# Antibody replacements against the Nitrospira protein W02_18180

The starting design is an antibody Fv whose heavy-chain and light-chain loops both rest on the target, UPF0235 protein W02_18180 from an unclassified Nitrospira. All structures and binding effects here are computed estimates that experiments would have to confirm.

Target: MNHDMIVETEDGAVLRVQVQPRGSRTECVGRQGDALKIRTVSPPVDGMANEELIRFLASALTVPRAAVTIQSGSQSRQKRVKIRGVTAQYIAGRLIPKEREP

Starting design: VH: EVKLDETGGGLVQPGRPMKLSCVASGFTFSKSIMNWVRQSPEKGLEWVAQIWLKSLNYETYYSDSVKGRFTISRDDSKSSVYLQMNNLRAEDMGIYYCTSQLDFLDYWGQGTLVTVSA VL: DVVMTQTPLSLPVSLGDQASISCRSSQSLESNNFNNFVHWYLQKPGQSPKLLIYKNSDRASGVPDRFSGSGSGTDFTLKISRVEAEDLGVYFCSQDLQRRLTFGGGTKLEIK

Predicted structure:
Amino acid sequence: MNHDMIVETEDGAVLRVQVQPRGSRTECVGRQGDALKIRTVSPPVDGMANEELIRFLASALTVPRAAVTIQSGSQSRQKRVKIRGVTAQYIAGRLIPKEREP
Amino acid sequence: EVKLDETGGGLVQPGRPMKLSCVASGFTFSKSIMNWVRQSPEKGLEWVAQIWLKSLNYETYYSDSVKGRFTISRDDSKSSVYLQMNNLRAEDMGIYYCTSQLDFLDYWGQGTLVTVSA
Amino acid sequence: DVVMTQTPLSLPVSLGDQASISCRSSQSLESNNFNNFVHWYLQKPGQSPKLLIYKNSDRASGVPDRFSGSGSGTDFTLKISRVEAEDLGVYFCSQDLQRRLTFGGGTKLEIK
Repeated sequence: MNHDMIVETEDGAVLRVQVQPRGSRTECVGRQGDALKIRTVSPPVDGMANEELIRFLASALTVPRAAVTIQSGSQSRQKRVKIRGVTAQYIAGRLIPKEREP
Repeated sequence: EVKLDETGGGLVQPGRPMKLSCVASGFTFSKSIMNWVRQSPEKGLEWVAQIWLKSLNYETYYSDSVKGRFTISRDDSKSSVYLQMNNLRAEDMGIYYCTSQLDFLDYWGQGTLVTVSA
Repeated sequence: DVVMTQTPLSLPVSLGDQASISCRSSQSLESNNFNNFVHWYLQKPGQSPKLLIYKNSDRASGVPDRFSGSGSGTDFTLKISRVEAEDLGVYFCSQDLQRRLTFGGGTKLEIK
């Protein structure tokens, strides 16, 4: 299963992330375009936001930290994050609340 | 149809080793985290070991009760996962299931019985 | 390790009854505003466990809508609105918030 912000790969999935740095806490904010908006506390300029993002995603998805890598956009607020060992459906179910049915 | 077929169980004396095998079909084995879970009347269901994908260098995790005694491994070319059990104890007795984990413990085999008896 | 405590251990019912099974964790299973870390399995007699409910409330493929899961924090519940004969067996909850997966002790659903 693929989402517009999550693409399955041979060994996991790639998640499009929009980082909002310098927040009061690290949290998943919601959709922004074709990306998942994640607020981080760390400043963006020394890679601390990337480490914080990786730790947050690994914790939220219950995967080893090594399973989470920034595939592209390490110096950008728009990132592609590779998560190994899980499906797009798994990621969506833990990070993206389901739309309620009427 | 997904199938997971465990073999290698049987009667073993305490302190002796045993190796379990599980052959999988019906899904892309190389994309799945594999686990061993055991079941006994005394402890119910108990997670034993987990092995991750090739891209994570086949990283492994173990429950505290088996750490240092058991080794999980896999061979993606044979769609197989293994559990090497050394220094078996009475508390290791039970039915051992291999499970595939695409998201959760999605598929379970029928199990292989391990009996530890003096 | 997170301890999962199921109650009751045995649940005798008549066919057509509503059944409710409780699972309580030794620590909160809410993480980052998600309560999606509890899963339920049914083991029918002579069979291996099968996934029944995942992510707290989602039914696995082929599971009828008389099964529902709910809960948050430390308290989670599986409900069966009208018990049928094929529902008999042992129900297990599990958590995967932590890598060290743990299971409840099981609840046997049986005929009164």

Numbering runs sequentially along each chain. Heavy-chain CDR-H2 lies against target Asp11, Val63, Pro64, Ala67, Arg84 and Gly85, while CDR-H3 reaches target Thr87 and Tyr90. The light-chain loops meet target Thr62, the helix end at Gly93 to Leu95, and Lys98 beyond it. Each trial is compared with the parent sequence, the best design up to that point.

## The heavy-chain loops and CDR-L1

Q: Trial 1 combines heavy-chain W52E and light-chain N32T. Trp52 packs against target Val63, Pro64 and Gly85, while Asn32 grazes target Phe56 and Ala60. What is the effect?

A: A large predicted loss, with no reliable placement of the variant. Putting a charge where a broad ring covers a nonpolar patch is the likelier cause, although the replacements are not tested separately.

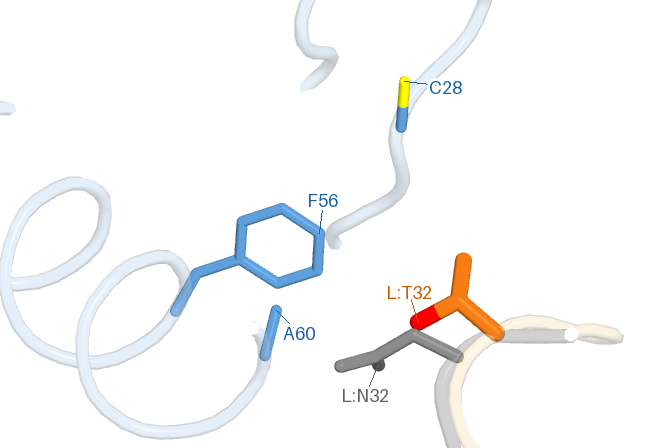
Light-chain N32T is overlaid on the parent pose near target Cys28, Phe56 and Ala60, with the old side chain gray, the new one orange and target residues blue. Each close-up shows one of several predicted models, with close polar atoms joined by dashes; the text follows the consensus of the predictions, so the two can differ.

Q: Trial 2 pairs heavy-chain L102I with light-chain N32G. Leu102, in CDR-H3, only brushes target Thr87, and Asn32 is similarly peripheral. How does it fare?

A: It is predicted to bind much worse, and its pose is uncertain. Such light contacts do not explain the result. Isoleucine's branching near the backbone might alter the shape of CDR-H3.

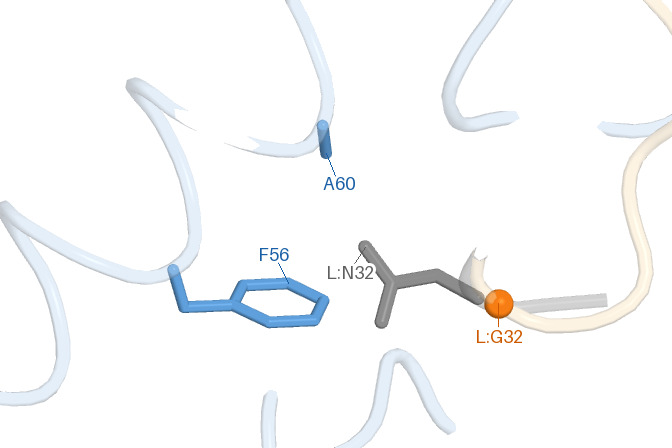
Light-chain N32G is overlaid on the parent pose beside target Phe56 and Ala60.

Q: Trial 3 makes heavy-chain L53Y and light-chain F34E. Leu53 rests on target Gly85, and Phe34 on target Arg94 and Leu95. What follows?

A: The pair is expected to reduce affinity, and no dependable complex emerges. Glutamate may suit the target's leucine poorly despite the nearby arginine, or tyrosine may crowd the target's glycine.

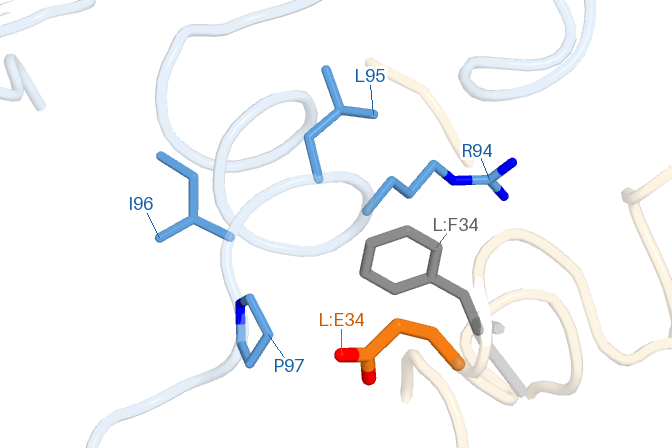
Light-chain F34E is overlaid on the parent pose near target Arg94, Leu95, Ile96 and Pro97.

Q: Trial 4 brings heavy-chain E59G and light-chain N36D. Glu59 skims target Pro64, and Asn36 hydrogen-bonds to the backbone of target Gly93. What happens?

A: The variant is predicted to bind worse and cannot be placed with confidence. Asparagine can donate a hydrogen bond to a backbone carbonyl, whereas charged aspartate cannot, which may contribute.

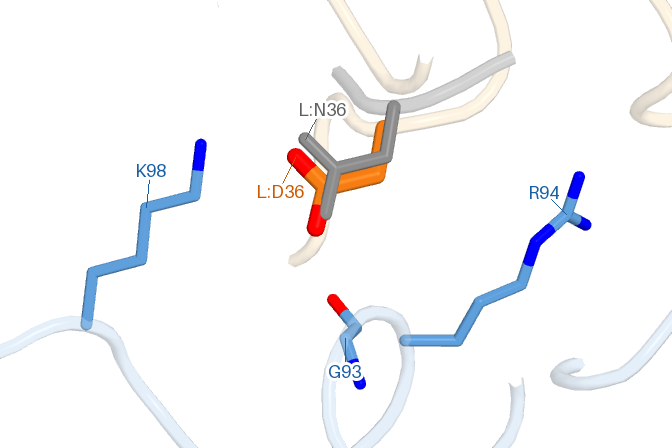
Light-chain N36D is shown with target Gly93, Arg94 and Lys98.

## Contacts across both chains

Q: Trial 5 joins heavy-chain L102G, beside target Thr87, to light-chain L97F. In CDR-L3, Leu97 uses its backbone to hydrogen-bond with target Thr62. How does this compare?

A: It gives a predicted loss and an unresolved pose. Phenylalanine has the same backbone groups, so any harm from it probably comes through bulk. Glycine could also loosen CDR-H3.

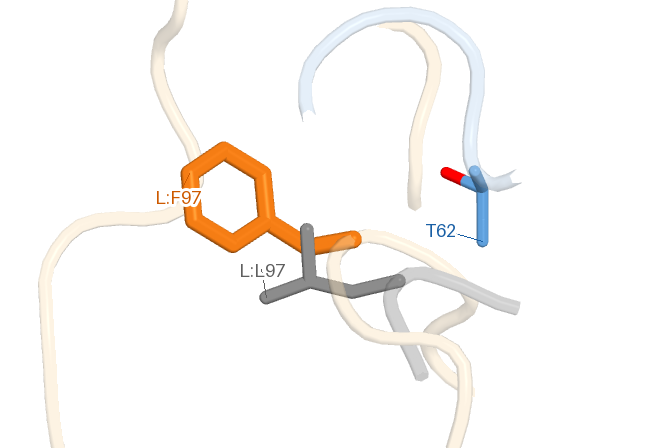
Light-chain L97F is shown beside target Thr62.

Q: Trial 6 tests heavy-chain S55D and light-chain D58N. Ser55 touches and hydrogen-bonds to target Asp11, while Asp58 in CDR-L2 forms a salt bridge with target Lys98. What is the result?

A: These replacements are expected to reduce affinity sharply, leaving no trustworthy pose. Electrostatics could explain either half: one sets an acid beside an acid, and the other removes the lysine's charged partner.

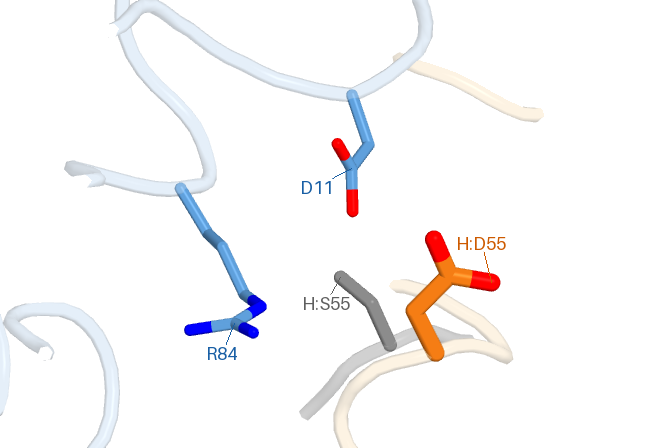
Heavy-chain S55D is overlaid on the parent pose with target Asp11 and Arg84.

Q: Trial 7 makes heavy-chain K31Y and W52V. Lys31 lies against target Glu10, and Trp52 covers target Val63, Pro64 and Gly85. What is predicted?

A: Much worse binding is predicted, without a settled orientation. Valine is nonpolar but far smaller than tryptophan, so together with trial 1 this suggests that ring area matters. Losing a positive charge near the target's acidic residues may also count.

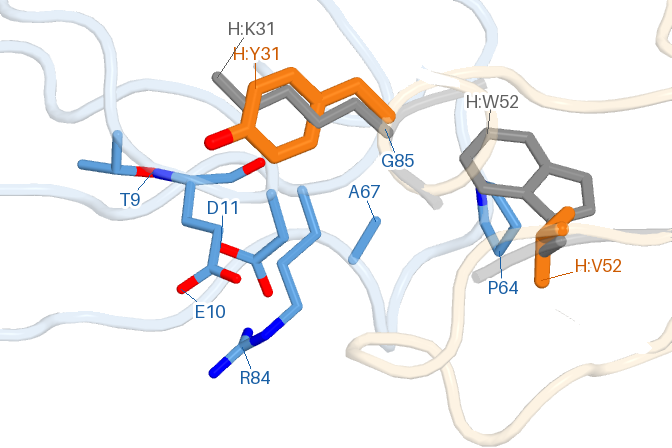
Heavy-chain W52V and K31Y are overlaid on the parent pose near target Glu10, Asp11, Pro64 and Gly85.

Q: Trial 8 introduces heavy-chain D103E and light-chain N36E. Asp103 hydrogen-bonds to target Thr87 and packs against target Tyr90, and Asn36 bonds to the backbone of target Gly93. What comes of it?

A: The predicted loss is large, and the interface is poorly defined. Glu103 may overreach its partner, while Glu36, like aspartate in trial 4, lacks a side-chain donor.

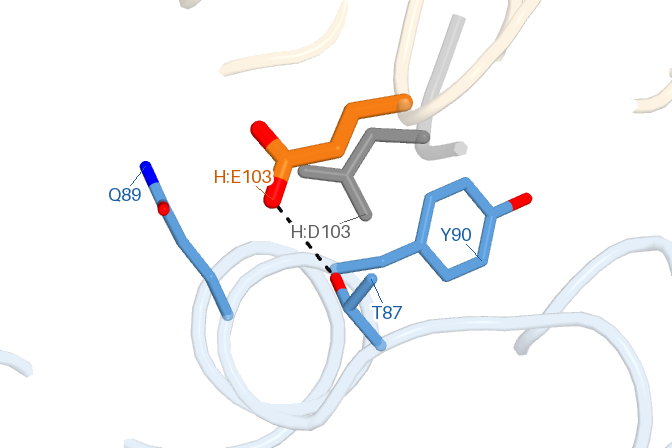
Heavy-chain D103E is shown with target Thr87, Gln89 and Tyr90.

Q: Trial 9 couples heavy-chain E59D, at the fringe near target Pro64, with light-chain D58S, at the salt bridge to target Lys98. How does it do?

A: It is predicted to bind far worse, with no clear docking position. The heavy-chain replacement keeps its charge, so the missing light-chain acid, shared with trial 6, is the stronger suspect.

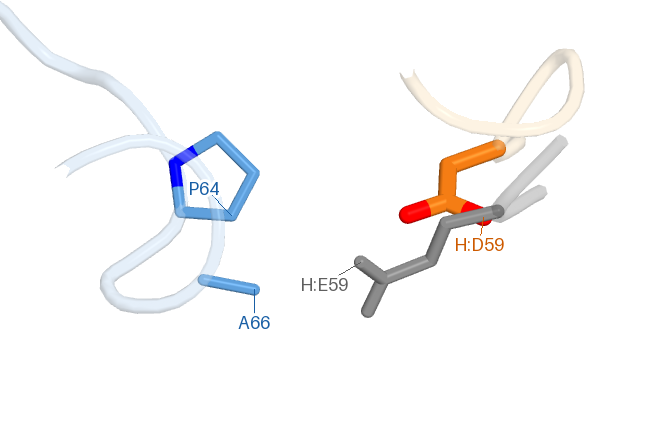
Heavy-chain E59D is shown near target Pro64 and Ala66.

## The light-chain loops and CDR-H2

Q: Trial 10 makes light-chain D96L and L97F. Asp96 forms a salt bridge with target Arg94, and the Leu97 backbone bonds to target Thr62. What is the outcome?

A: The pair is expected to reduce affinity, and the modelled pose is unreliable. Leucine cannot pair with arginine's charge, but L97F also appears in the trial 5 loss, so either could be responsible.

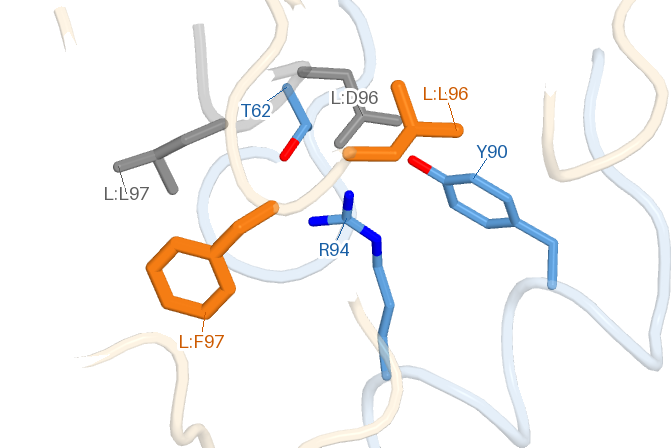
Light-chain D96L and L97F are shown with target Thr62, Tyr90 and Arg94.

Q: Trial 11 makes light-chain S31I and F34V, both in CDR-L1. Ser31 has no lasting target contact, and Phe34 packs against target Arg94 and Leu95. What is the effect?

A: This is a large predicted gain, and the variant becomes the parent sequence. Val34 keeps the old contacts and adds target Ile96 and Pro97, while Ile31 finds no consistent partner. The light-chain Lys55 backbone and Ser57 now hydrogen-bond to target Lys98, and heavy-chain Trp52 reaches target Val86. Heavy-chain Lys31 and Leu53 lose their contacts, and light-chain Leu97 loses its bond to target Thr62.

A compact nonpolar side chain may let the target's Ile96 to Lys98 loop settle closer, which would also fit the loss with glutamate in trial 3. Still, neither replacement can be credited alone.

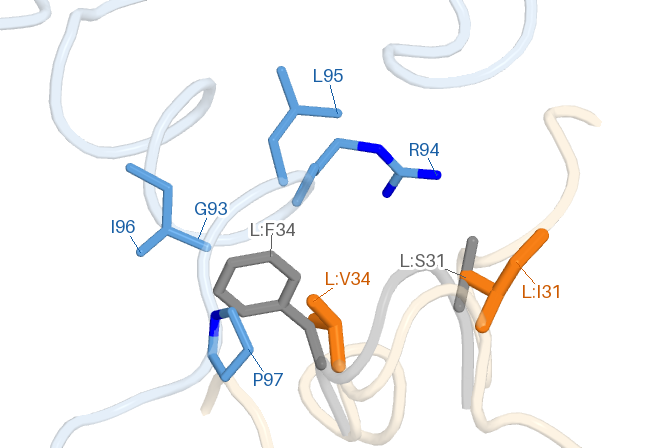
Light-chain F34V and S31I are shown with target Gly93 to Pro97, the earlier binder overlaid on the variant's pose.

Q: Trial 12 adds heavy-chain E59K and light-chain F37D. Glu59 now packs against target Pro64, and Phe37 against target Arg94. What happens?

A: Binding is predicted to be much worse, and the pose becomes uncertain. Although aspartate complements arginine's charge, it cannot offer the flat surface of a ring. The heavy-chain charge reversal may contribute too.

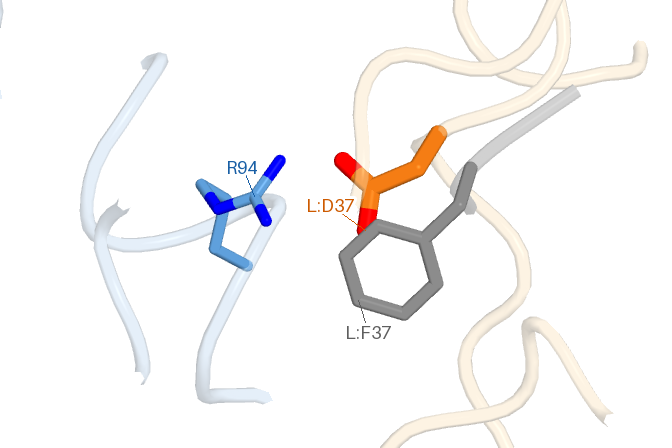
Light-chain F37D is overlaid on the parent pose beside target Arg94.

Q: Trial 13 combines heavy-chain L56Q and light-chain D58G. Leu56 sits on target Ala66 and Ala67, and Asp58 still pairs with target Lys98. How does it fare?

A: A large predicted loss results, with no convincing placement. Glutamine brings a polar group to a nonpolar patch, and glycine removes the salt bridge, as the replacements in trials 6 and 9 do.

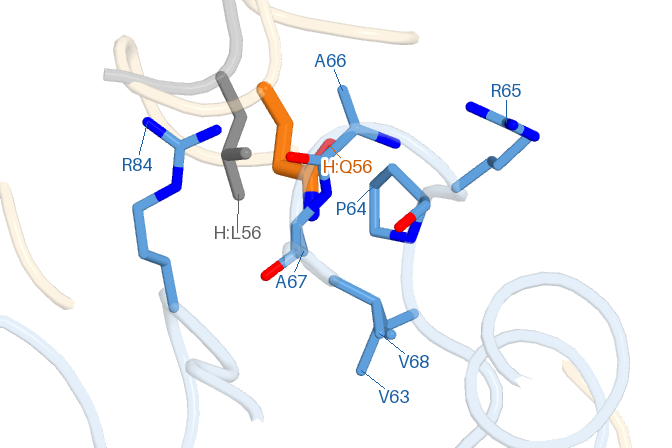
Heavy-chain L56Q is overlaid on the parent pose near target Pro64, Ala66, Ala67 and Arg84.

Q: Trial 14 pairs light-chain N32G and D96E. Asn32 now packs against target Cys28, and Asp96 holds target Arg94 through a salt bridge and a backbone hydrogen bond. What follows?

A: The pair is expected to enhance affinity and is carried into the parent sequence. The pose shifts: Gly32 only grazes target Glu27 and Cys28, and Glu96 keeps the backbone bond without the salt bridge. Heavy-chain Lys31 gains a salt bridge to target Glu8, and heavy-chain Ile33 and Trp52 pack against target Tyr90. Trp52 leaves target Pro64 and Gly85, and heavy-chain Leu56 leaves target Ala66.

Both edited positions lose contact, so the benefit probably comes from reseating the antibody. N32G is also part of the trial 2 loss, which suggests that its effect depends on the surrounding sequence or that other replacements dominate.

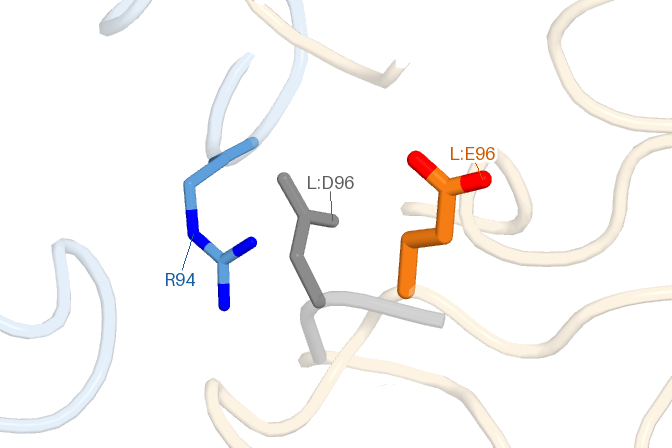
Light-chain D96E is shown with target Arg94.

Q: Trial 15 makes light-chain E30V and E96L. Glu30 has no persistent target contact, and Glu96 bonds to target Arg94 through its backbone. What is the result?

A: The variant is predicted to bind worse. Leu96 retains the backbone bond, Val30 stays out of steady contact, and heavy-chain Ser55 gains a hydrogen bond to the backbone of target Asp11. These contacts do not explain the loss, though removing acids may weaken attraction to the target's basic residues.

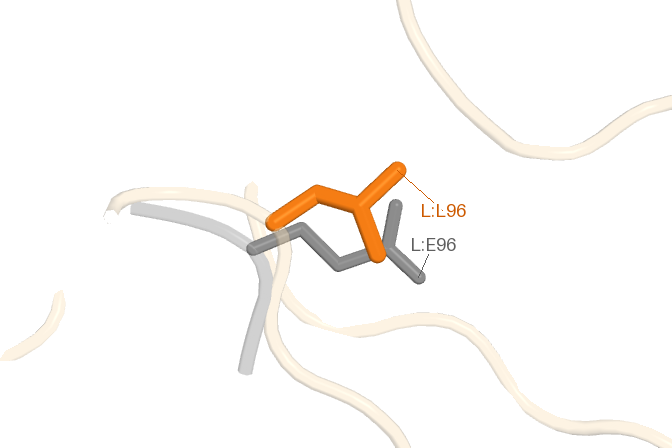
Light-chain E96L is shown, with no target residue close enough to be drawn.

Q: Trial 16 tests heavy-chain L56V and light-chain N35K. Leu56 now packs against target Pro64 and Arg84, while Asn35 has no regular partner on the target. How does this compare?

A: It is expected to reduce affinity. Val56 keeps target Arg84 but loses target Pro64, Lys35 makes no lasting contact, and heavy-chain Leu53 returns to target Gly85. Valine may be too short to span the patch, and the added positive charge may be unwelcome.

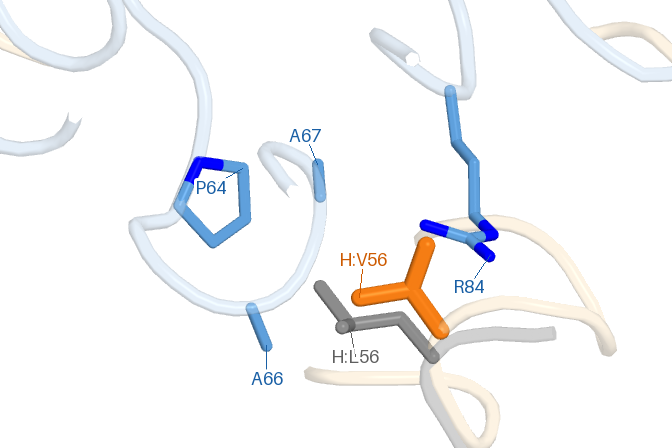
Heavy-chain L56V is shown with target Pro64, Ala66, Ala67 and Arg84, the earlier binder overlaid on the variant's pose.

## The whole interface

The best design comes from trial 14 and carries light-chain S31I, N32G, F34V and D96E. It has a confidently modelled interface and is predicted to bind far better than the starting design.

Final design: VH: EVKLDETGGGLVQPGRPMKLSCVASGFTFSKSIMNWVRQSPEKGLEWVAQIWLKSLNYETYYSDSVKGRFTISRDDSKSSVYLQMNNLRAEDMGIYYCTSQLDFLDYWGQGTLVTVSA VL: DVVMTQTPLSLPVSLGDQASISCRSSQSLEIGNVNNFVHWYLQKPGQSPKLLIYKNSDRASGVPDRFSGSGSGTDFTLKISRVEAEDLGVYFCSQELQRRLTFGGGTKLEIK

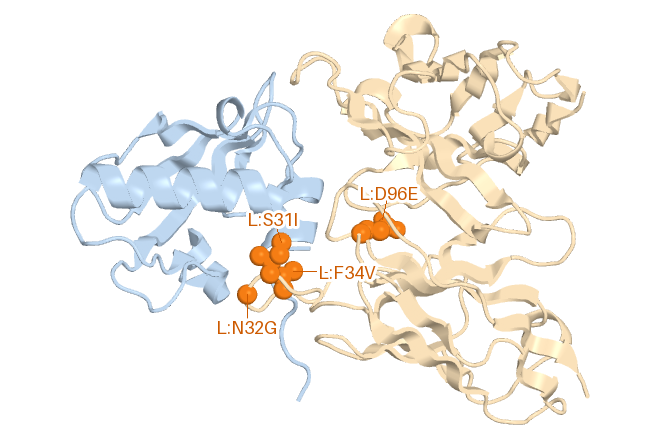
The final complex shows the target in pale blue, the binder in pale orange and the side chains that differ from the start as orange spheres.

Because every trial changes a pair of residues, preferences at single positions remain inferences. On the light-chain side, the predictions favor a compact nonpolar residue at 34 against target Leu95 to Pro97, a hydrogen-bond donor at 36 for target Gly93, a ring at 37 against target Arg94, and an acid at 58 for target Lys98. Light-chain Ile31 ends up against target Phe56 and Ala60. The backbones of light-chain Glu96 and Leu97 bond to target Arg94, and an acid is favored at 96 even without a salt bridge.

On the heavy-chain side, they favor a large aromatic at 52 over target Val63, Val86 and Tyr90, leucine at 56 across target Pro64 and Arg84, and lysine at 31 for target Glu8. They also favor keeping heavy-chain Leu102 and Asp103, which end up against target Gln89.

The changes to avoid, on these predictions, are shrinking heavy-chain Trp52 or Leu56, neutralizing light-chain Asp58, enlarging light-chain Leu97, and placing acids at heavy-chain 52 or 55 or at light-chain 34, 36 or 37.